Nanobody replacements against a Cupin 2 conserved barrel domain-containing protein

Target sequence: MTPLGPPPAPGGSVHLLRMAAGTRIGSHTHPSAEYVRLLVGELETGGRRVGAGTSWHTPAGCAQGPHVAISDVQLLTVRLGPMGAFAEGG

Starting nanobody, numbered sequentially along the chain: QVQLVESGGGLVQPGGSLRLSCAASRSLYDFLLLGWYRQAPGKERESVASHFIDFPPEYADSVKGRFTISRDNAKNTVYLQMNSLKPEDTAVYYCTTVDMEGYKFSWGQGTQVTVSS

Predicted structure:
């Protein structure tokens, strides 16, 4: 995982994740809601196959993944609050 | 590289309304996220309204039903309509974006909103 942007802080965060084809990230949850955009490649996530340009939203505390890279992929994750267990609006 | 310039802040009575504007130096279609954050003195910056591409806008619980984010793509301008203002809304309001090139939050310099009787 390659973080982008400033270090985690109140106000939000952005990370870029690169996965080689065949890489798997297991199912997991986050305390903050996040938006994810598949920038490059093809991914299977939660049993669905998605291609570049696809975005999805995972509410706080909801399971995300598992993710399996079908090709080499780049994912962008955007959180509106800090990386930790802070409450967020919306 | 984007420049964001906020305007429209000021002093207003409780119950009043303001519309904030944020002029962007590039097309709004370049951005994955358009948003407004605020920071009151001595407090951390917090999300107020956000619009991620292809999703409905999201709002902080404290402003739902009172604030509306919108955009004018032809003018490269993002708006925050603020109605039913309360003293608790007093803060510096920041326009922010996440673009597809930098993958980071970019921030304007802020505009002061003061709600006082």
């Amino acid at each position: 995982m390659t973080p982008l942007g400033p270090p985690p802080a109140p106000g939000g965060s952005v990370h870029l994740l690169r996965m080689a084809a065949g890489t798997r990230i297991g199912s997991h949850t986050h305390p903050s809601a996040e938006y994810v955009r598949l920038l490059v490649g093809e991914l299977e996530t939660g049993g669905r196959r998605v291609g570049a340009g696809t975005s999805w939203h995972t509410p706080a505390g909801c399971a995300q993944g598992p993710h399996v890279a079908i090709s080499d992929v780049q994912l962008l994750t955007v959180r509106l609050g800090p990386m930790g267990a802070f409450a967020e609006g919306g | 590289q984007v420049q964001l310039v906020e305007s429209g802040g000021g002093l207003v009575q409780p119950g009043g309304s303001l519309r904030l504007s944020c002029a962007a130096s590039r097309s709004l279609y370049d951005f994955l996220l358009l948003g407004w954050y605020r920071q009151a003195p001595g407090k951390e910056r917090e999300s107020v309204a956000s619009h991620f591409i292809d999703f409905p806008p999201e709002y902080a619980d404290s402003v739902k039903g009172r604030f509306t984010i919108s955009r004018d793509n032809a003018k490269n301008t993002v708006y925050l309509q603020m109605n039913s203002l309360k003293p608790e809304d007093t803060a510096v309001y920041y326009c922010t974006t996440v673009d597809m090139e930098g993958y980071k939050f970019s921030w304007g310099q802020g505009t002061q909103v003061t709600v006082s009787s």

All structures here are computed rather than measured, so read every effect on binding as a prediction.

1. What does L32->M do in the binder's CDR1? Result: The calculation rates the mutant about level with the start, which remains the reference. Leucine lies against target R37. The longer methionine keeps that contact and reaches target L76, while binder F105 picks up target V78, but these additions bring no clear benefit.

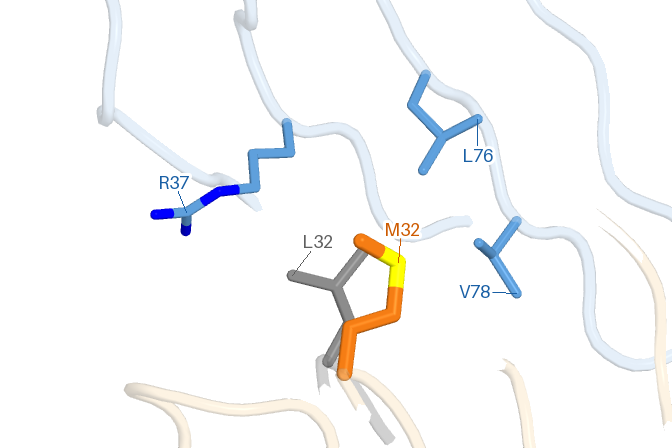
L32->M with target R37, L76 and V78, the old side chain in gray, the new in orange and target residues in blue, as in all close-ups. In every panel, a dashed line is a polar contact in that particular model; the discussion ignores those that don't recur across predictions.

2. How does Y59->H/F105->E fare, changing CDR2 and CDR3 together? Result: It is less likely to bind, by the model. Binder Y59 has no stable contact, whereas binder F105 covers target G12, S13 and V14. The mutant cannot be placed reliably. A charge probably suits that uncharged patch poorly, though the two replacements cannot be judged separately.

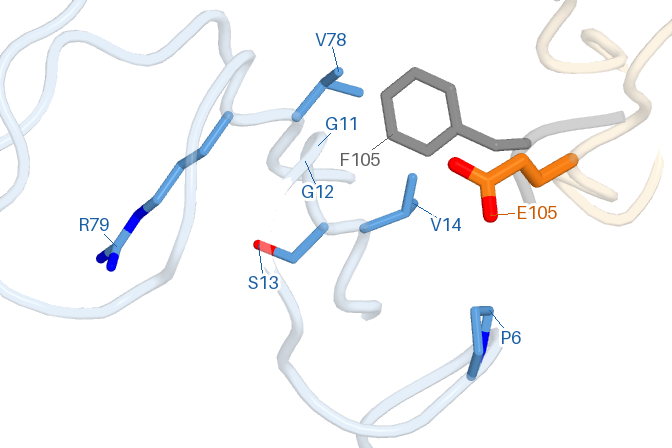
F105->E, overlaid on the reference pose, with target G12, S13, V14 and V78.

3. What follows from V98->I in CDR3? Result: The calculation favors it, and it becomes the reference. Valine touches target V14; isoleucine, one carbon larger, meets target V78 instead, and the pose shifts. In the binder's framework, Y37 trades target G11 for P8 and A9, and R45 hydrogen-bonds to the backbone of target P8. Binder S50 and F52 lose target L80 and V78, respectively. The extra nonpolar bulk may suit these valines, although the whole rearrangement could contribute.

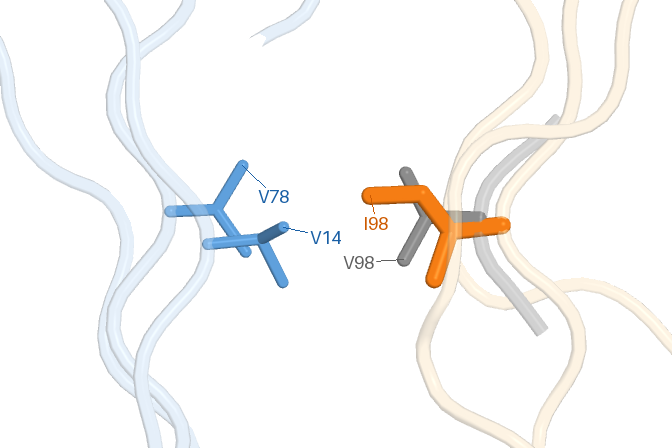
V98->I with target V14 and V78.

4. What is the effect of F52->V in CDR2? Result: The mutant is far less likely to bind, by the model. Binder F52 rests against target Y35, and with valine no dependable pose emerges. A short, branched side chain presumably cannot supply the broad surface that a ring offers to tyrosine.

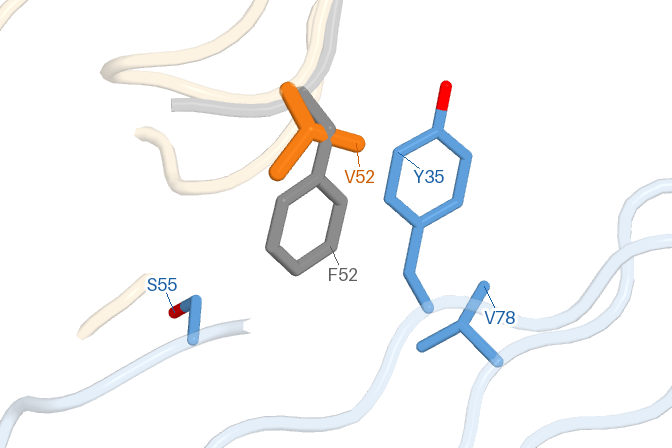
F52->V, overlaid on the reference pose, with target Y35, S55 and V78.

5. How does CDR2 respond to F55->Y/E58->R? Result: The pair is strongly disfavored by the calculation. In the reference, binder F55 sits against target Y35, S55, W56 and H57, and binder E58 hydrogen-bonds to target Y35. The mutant's placement is uncertain. Either the added hydroxyl or the reversed charge could disturb this cluster.

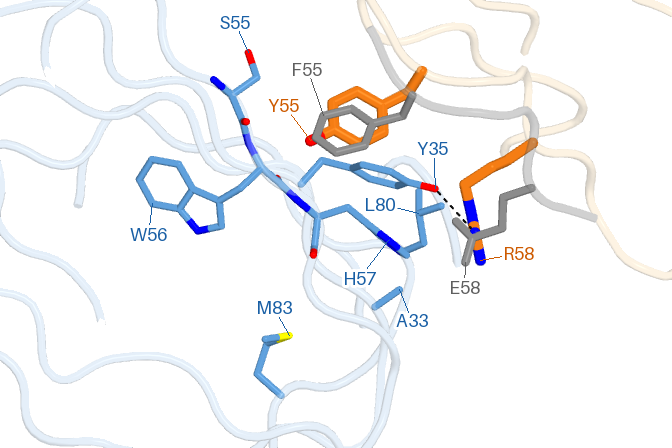
F55->Y/E58->R with target Y35, S55, W56 and H57.

6. What does F105->V do in CDR3? Result: The model makes binding less likely. Binder F105 now spans target P8, V14 and V78, and valine retains only V14. Contacts appear elsewhere, including binder E46 with target G84, binder F52 with target V78, and a backbone hydrogen bond from binder S47 to target P82. They apparently do not make up for the shorter nonpolar reach.

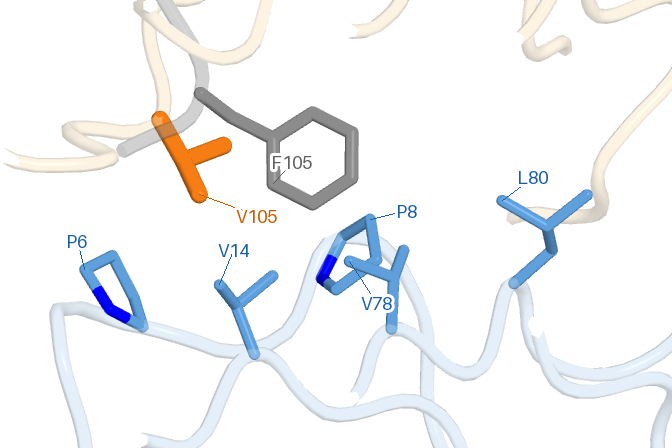
F105->V with target P8, V14 and V78.

7. What about the CDR2 neighbors, E58->H/Y59->L? Result: The calculation weighs heavily against this mutant and finds no trustworthy pose. Binder E58 hydrogen-bonds to target Y35 in the reference, while binder Y59 only grazes target M83. Losing the carboxylate, a good hydrogen-bond acceptor, is a plausible cause, but neither replacement is tested alone.

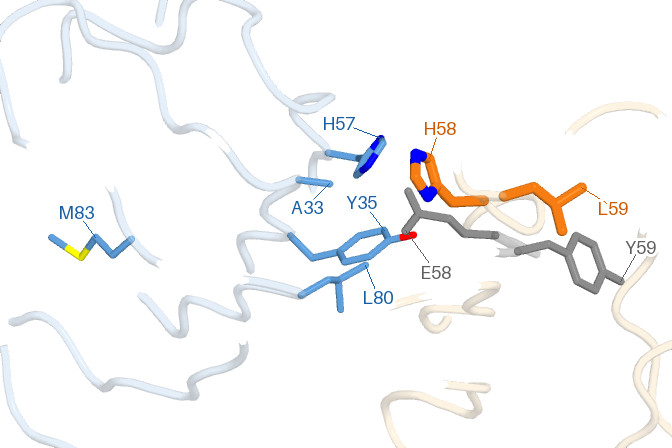
E58->H/Y59->L with target Y35, H57 and M83.

8. Where does F55->P/Y103->D, in CDR2 and CDR3, lead? Result: Binding becomes much less likely, by the model. The pair removes binder F55 from the patch around target W56 and binder Y103 from target L4, L39 and L76, leaving the pose unresolved. Proline constrains the backbone and aspartate brings charge to a group of leucines, so either could be responsible.

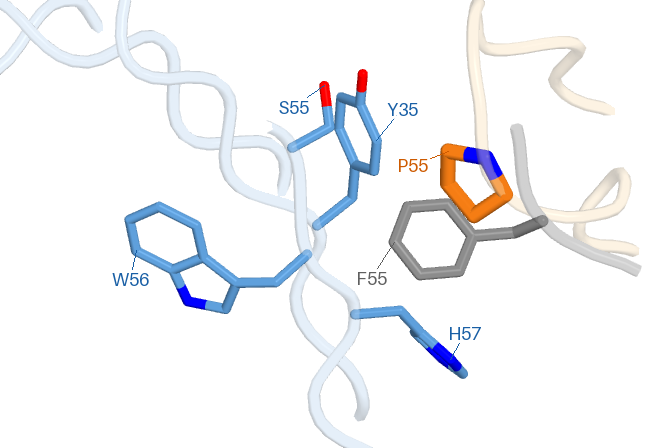
F55->P with target Y35, S55, W56 and H57.

9. How does F105->L compare with the reference? Result: The model sees little difference, and the reference stays. Of target P8, V14 and V78, leucine keeps only P8, but binder I98 takes up V14. This suggests that a ring is not essential at binder position 105 if the side chain is nonpolar and reasonably large.

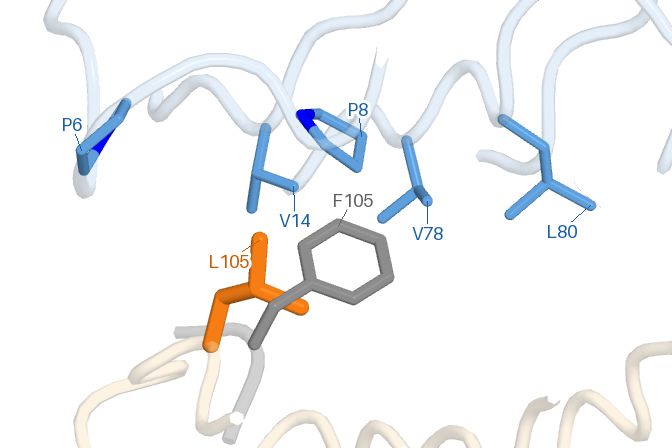
F105->L with target P8, V14 and V78.

10. And what of F105->Y? Result: It is sharply disfavored by the calculation, with no reliable pose. Tyrosine adds only a hydroxyl to the ring that meets target P8, V14 and V78. That polar tip may find neither room nor a hydrogen-bond partner in such nonpolar surroundings.

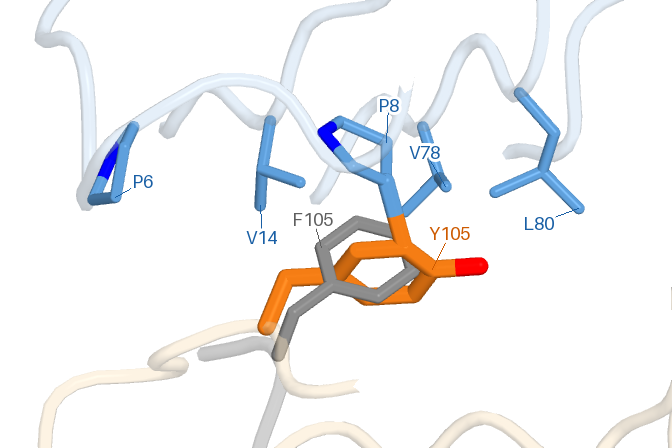
F105->Y with target P8, V14 and V78.

11. What happens with I98->T in CDR3? Result: This mutant is less likely to bind, by the model. Threonine touches target V14 in place of V78, and the pose moves. Binder D54 gains a salt bridge to target R37, and binder F52 and Y103 gain target V78 and L16, respectively, but the framework loses its contacts with target P8, A9 and P10. A smaller, partly polar side chain probably suits the valines less well.

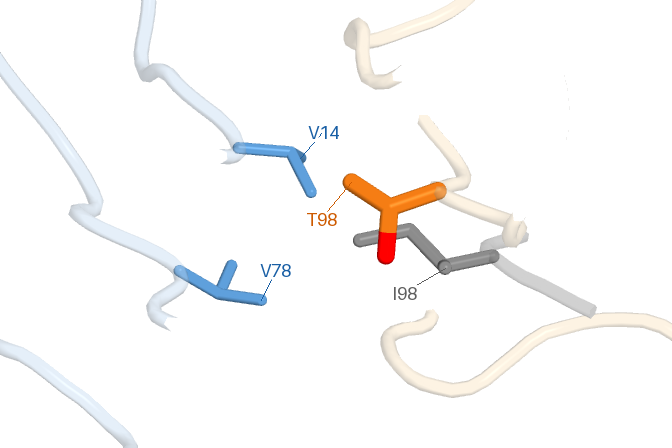
I98->T with target V14 and V78.

12. What does the model make of F105->R? Result: It judges binding far less likely and cannot settle on a pose. Arginine would bring a positive charge to target P8, V14 and V78, whose side chains cannot balance it. As with tyrosine, polarity appears costly here.

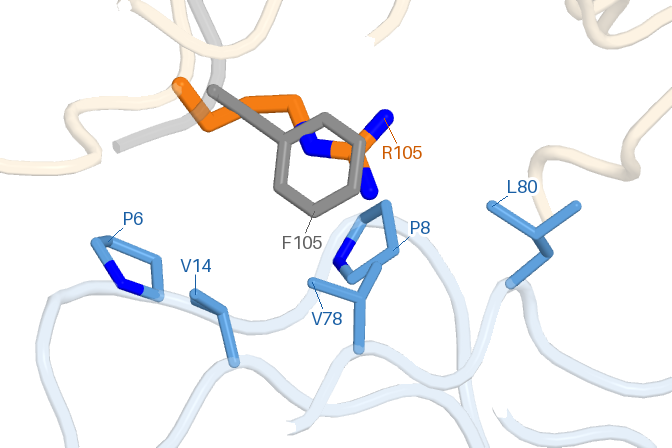
F105->R, overlaid on the reference pose, with target P8, V14 and V78.

13. What is the effect of F55->W in CDR2? Result: The calculation strongly disfavors it. Binder F55 fits against target Y35, S55, W56 and H57, whereas the tryptophan mutant has no convincing placement. The double ring may be too bulky for this space.

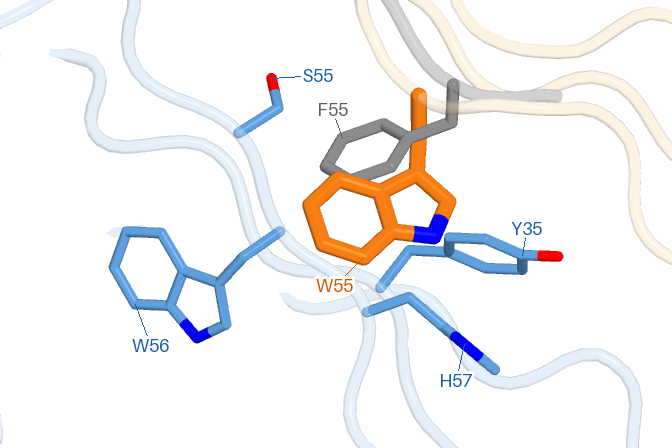
F55->W with target Y35, S55, W56 and H57.

14. And how does F55->L fare? Result: The mutant is more likely to bind, by the model, and becomes the reference. Leucine keeps target Y35, S55 and W56 but gives up H57. As the pose shifts, binder L33 meets target Y35 and binder L32 leaves target R37. Binder Y37 moves from target P8 and A9 to G11, hydrogen-bonding to its backbone. A more compact nonpolar side chain may let the surrounding residues settle better.

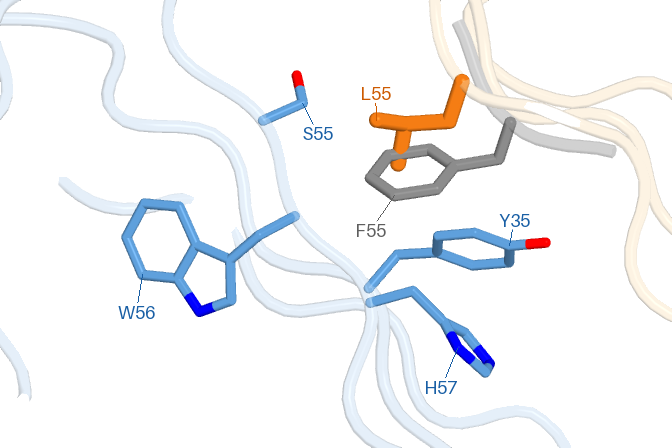
F55->L with target Y35, S55, W56 and H57.

15. What comes of L32->Y/I53->L, in CDR1 and CDR2? Result: The pair is favored by the calculation and is carried forward as the reference. Before, binder L32 only brushes target R37 and L76, and binder I53 only brushes target R37 and S55. Now Y32 rests against target L76 and L53 against target R37, although binder Y103 loses target L39. Firmer packing may explain the gain, which cannot be assigned to either replacement alone.

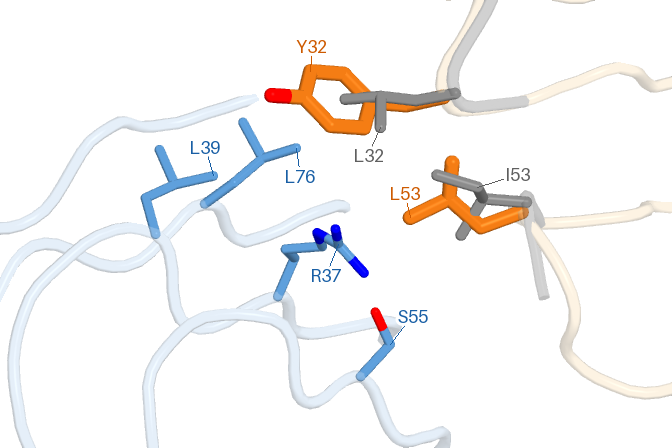
L32->Y/I53->L with target R37, L39, S55 and L76.

16. How does F52->L work out in CDR2? Result: By the model, it is much less likely to bind. Binder F52 now lies among target Y35, R37, S55 and L76, and leucine yields no dependable pose. It preserves nonpolar character but lacks the flat ring, which seems to matter here.

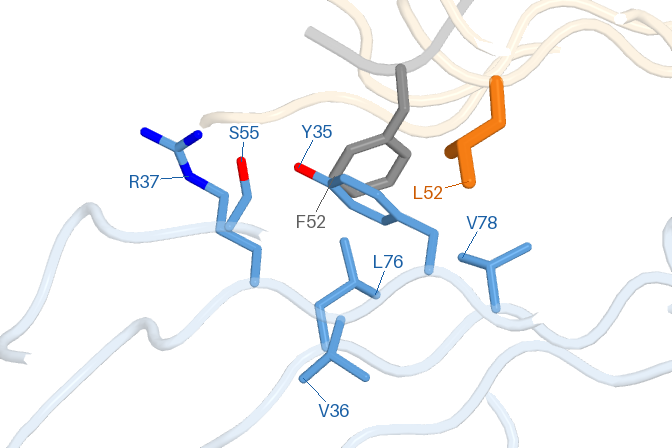
F52->L with target Y35, R37, S55 and L76.

17. What about F52->V/F105->Q? Result: The calculation is strongly against the pair, and its pose is uncertain. It takes the binder's rings away from the target Y35 cluster and from target G12, S13 and V14. F52->V alone is heavily disfavored in mutant 4, so this says little about glutamine.

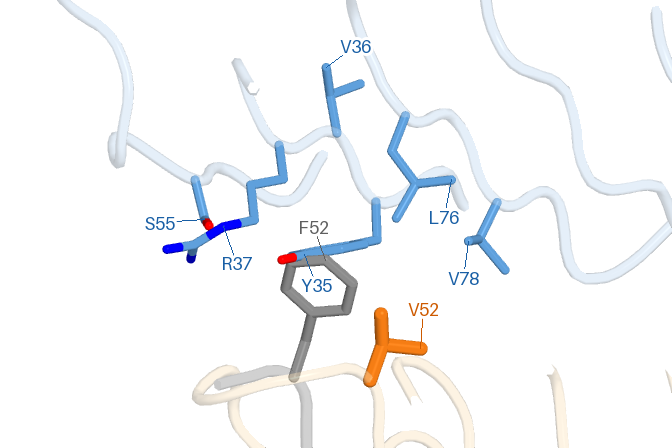
F52->V with target Y35, R37, S55 and L76.

18. What does F52->I do? Result: The model again makes binding far less likely. The ring's contacts with target Y35, R37, S55 and L76 give way to an unresolved pose. Taken with valine and leucine, this suggests that a branched aliphatic side chain cannot stand in for phenylalanine here.

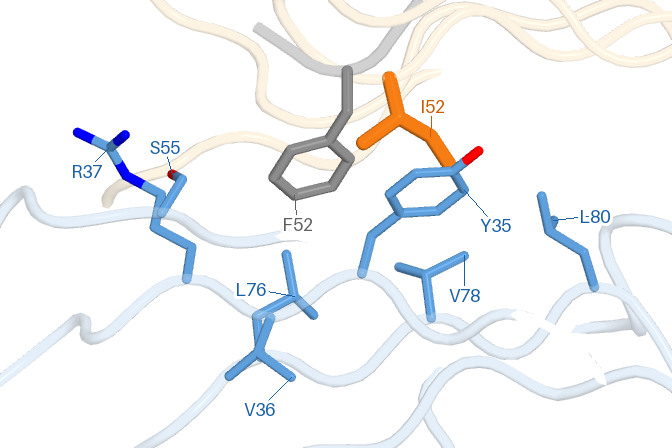
F52->I with target Y35, R37, S55 and L76.

The best design overall is mutant 15, carrying L32->Y/I53->L/F55->L/V98->I. The calculation favors it far above the start, with moderate confidence in its interface.

Final sequence: QVQLVESGGGLVQPGGSLRLSCAASRSLYDFYLLGWYRQAPGKERESVASHFLDLPPEYADSVKGRFTISRDNAKNTVYLQMNSLKPEDTAVYYCTTIDMEGYKFSWGQGTQVTVSS

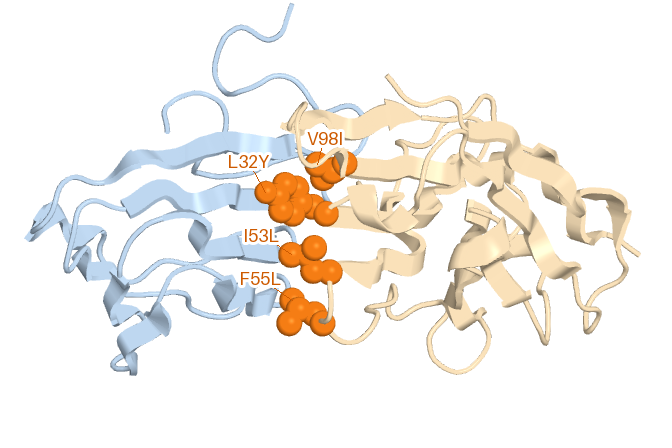
The final complex, with the target in pale blue, the binder in pale orange and side chains that differ from the start as orange spheres.

What does this target want from a binder? The predictions favor largely nonpolar cover for its strands, shaped to each site. Around target Y35, they favor phenylalanine at binder position 52, where smaller aliphatic residues all do badly, and leucine at 55, where tryptophan does badly. Binder L33, S50 and E58 also meet target Y35, S50 through a hydrogen bond. Keeping E58 is prudent, though it is only ever replaced as part of a pair. Binder Y32 and L53, favored together, cover target L76 and R37.

Near target V14 and V78, the predictions favor isoleucine over valine or threonine at binder position 98. At 105 they favor phenylalanine or leucine and weigh against a small side chain, a hydroxyl or a charge. Binder Y103 covers target L16 and L76, and framework Y37 and R45 meet the target's loops at P10, G11 and L80. Above all, the predictions advise against removing the ring at binder position 52, enlarging 55, or making 98 or 105 polar.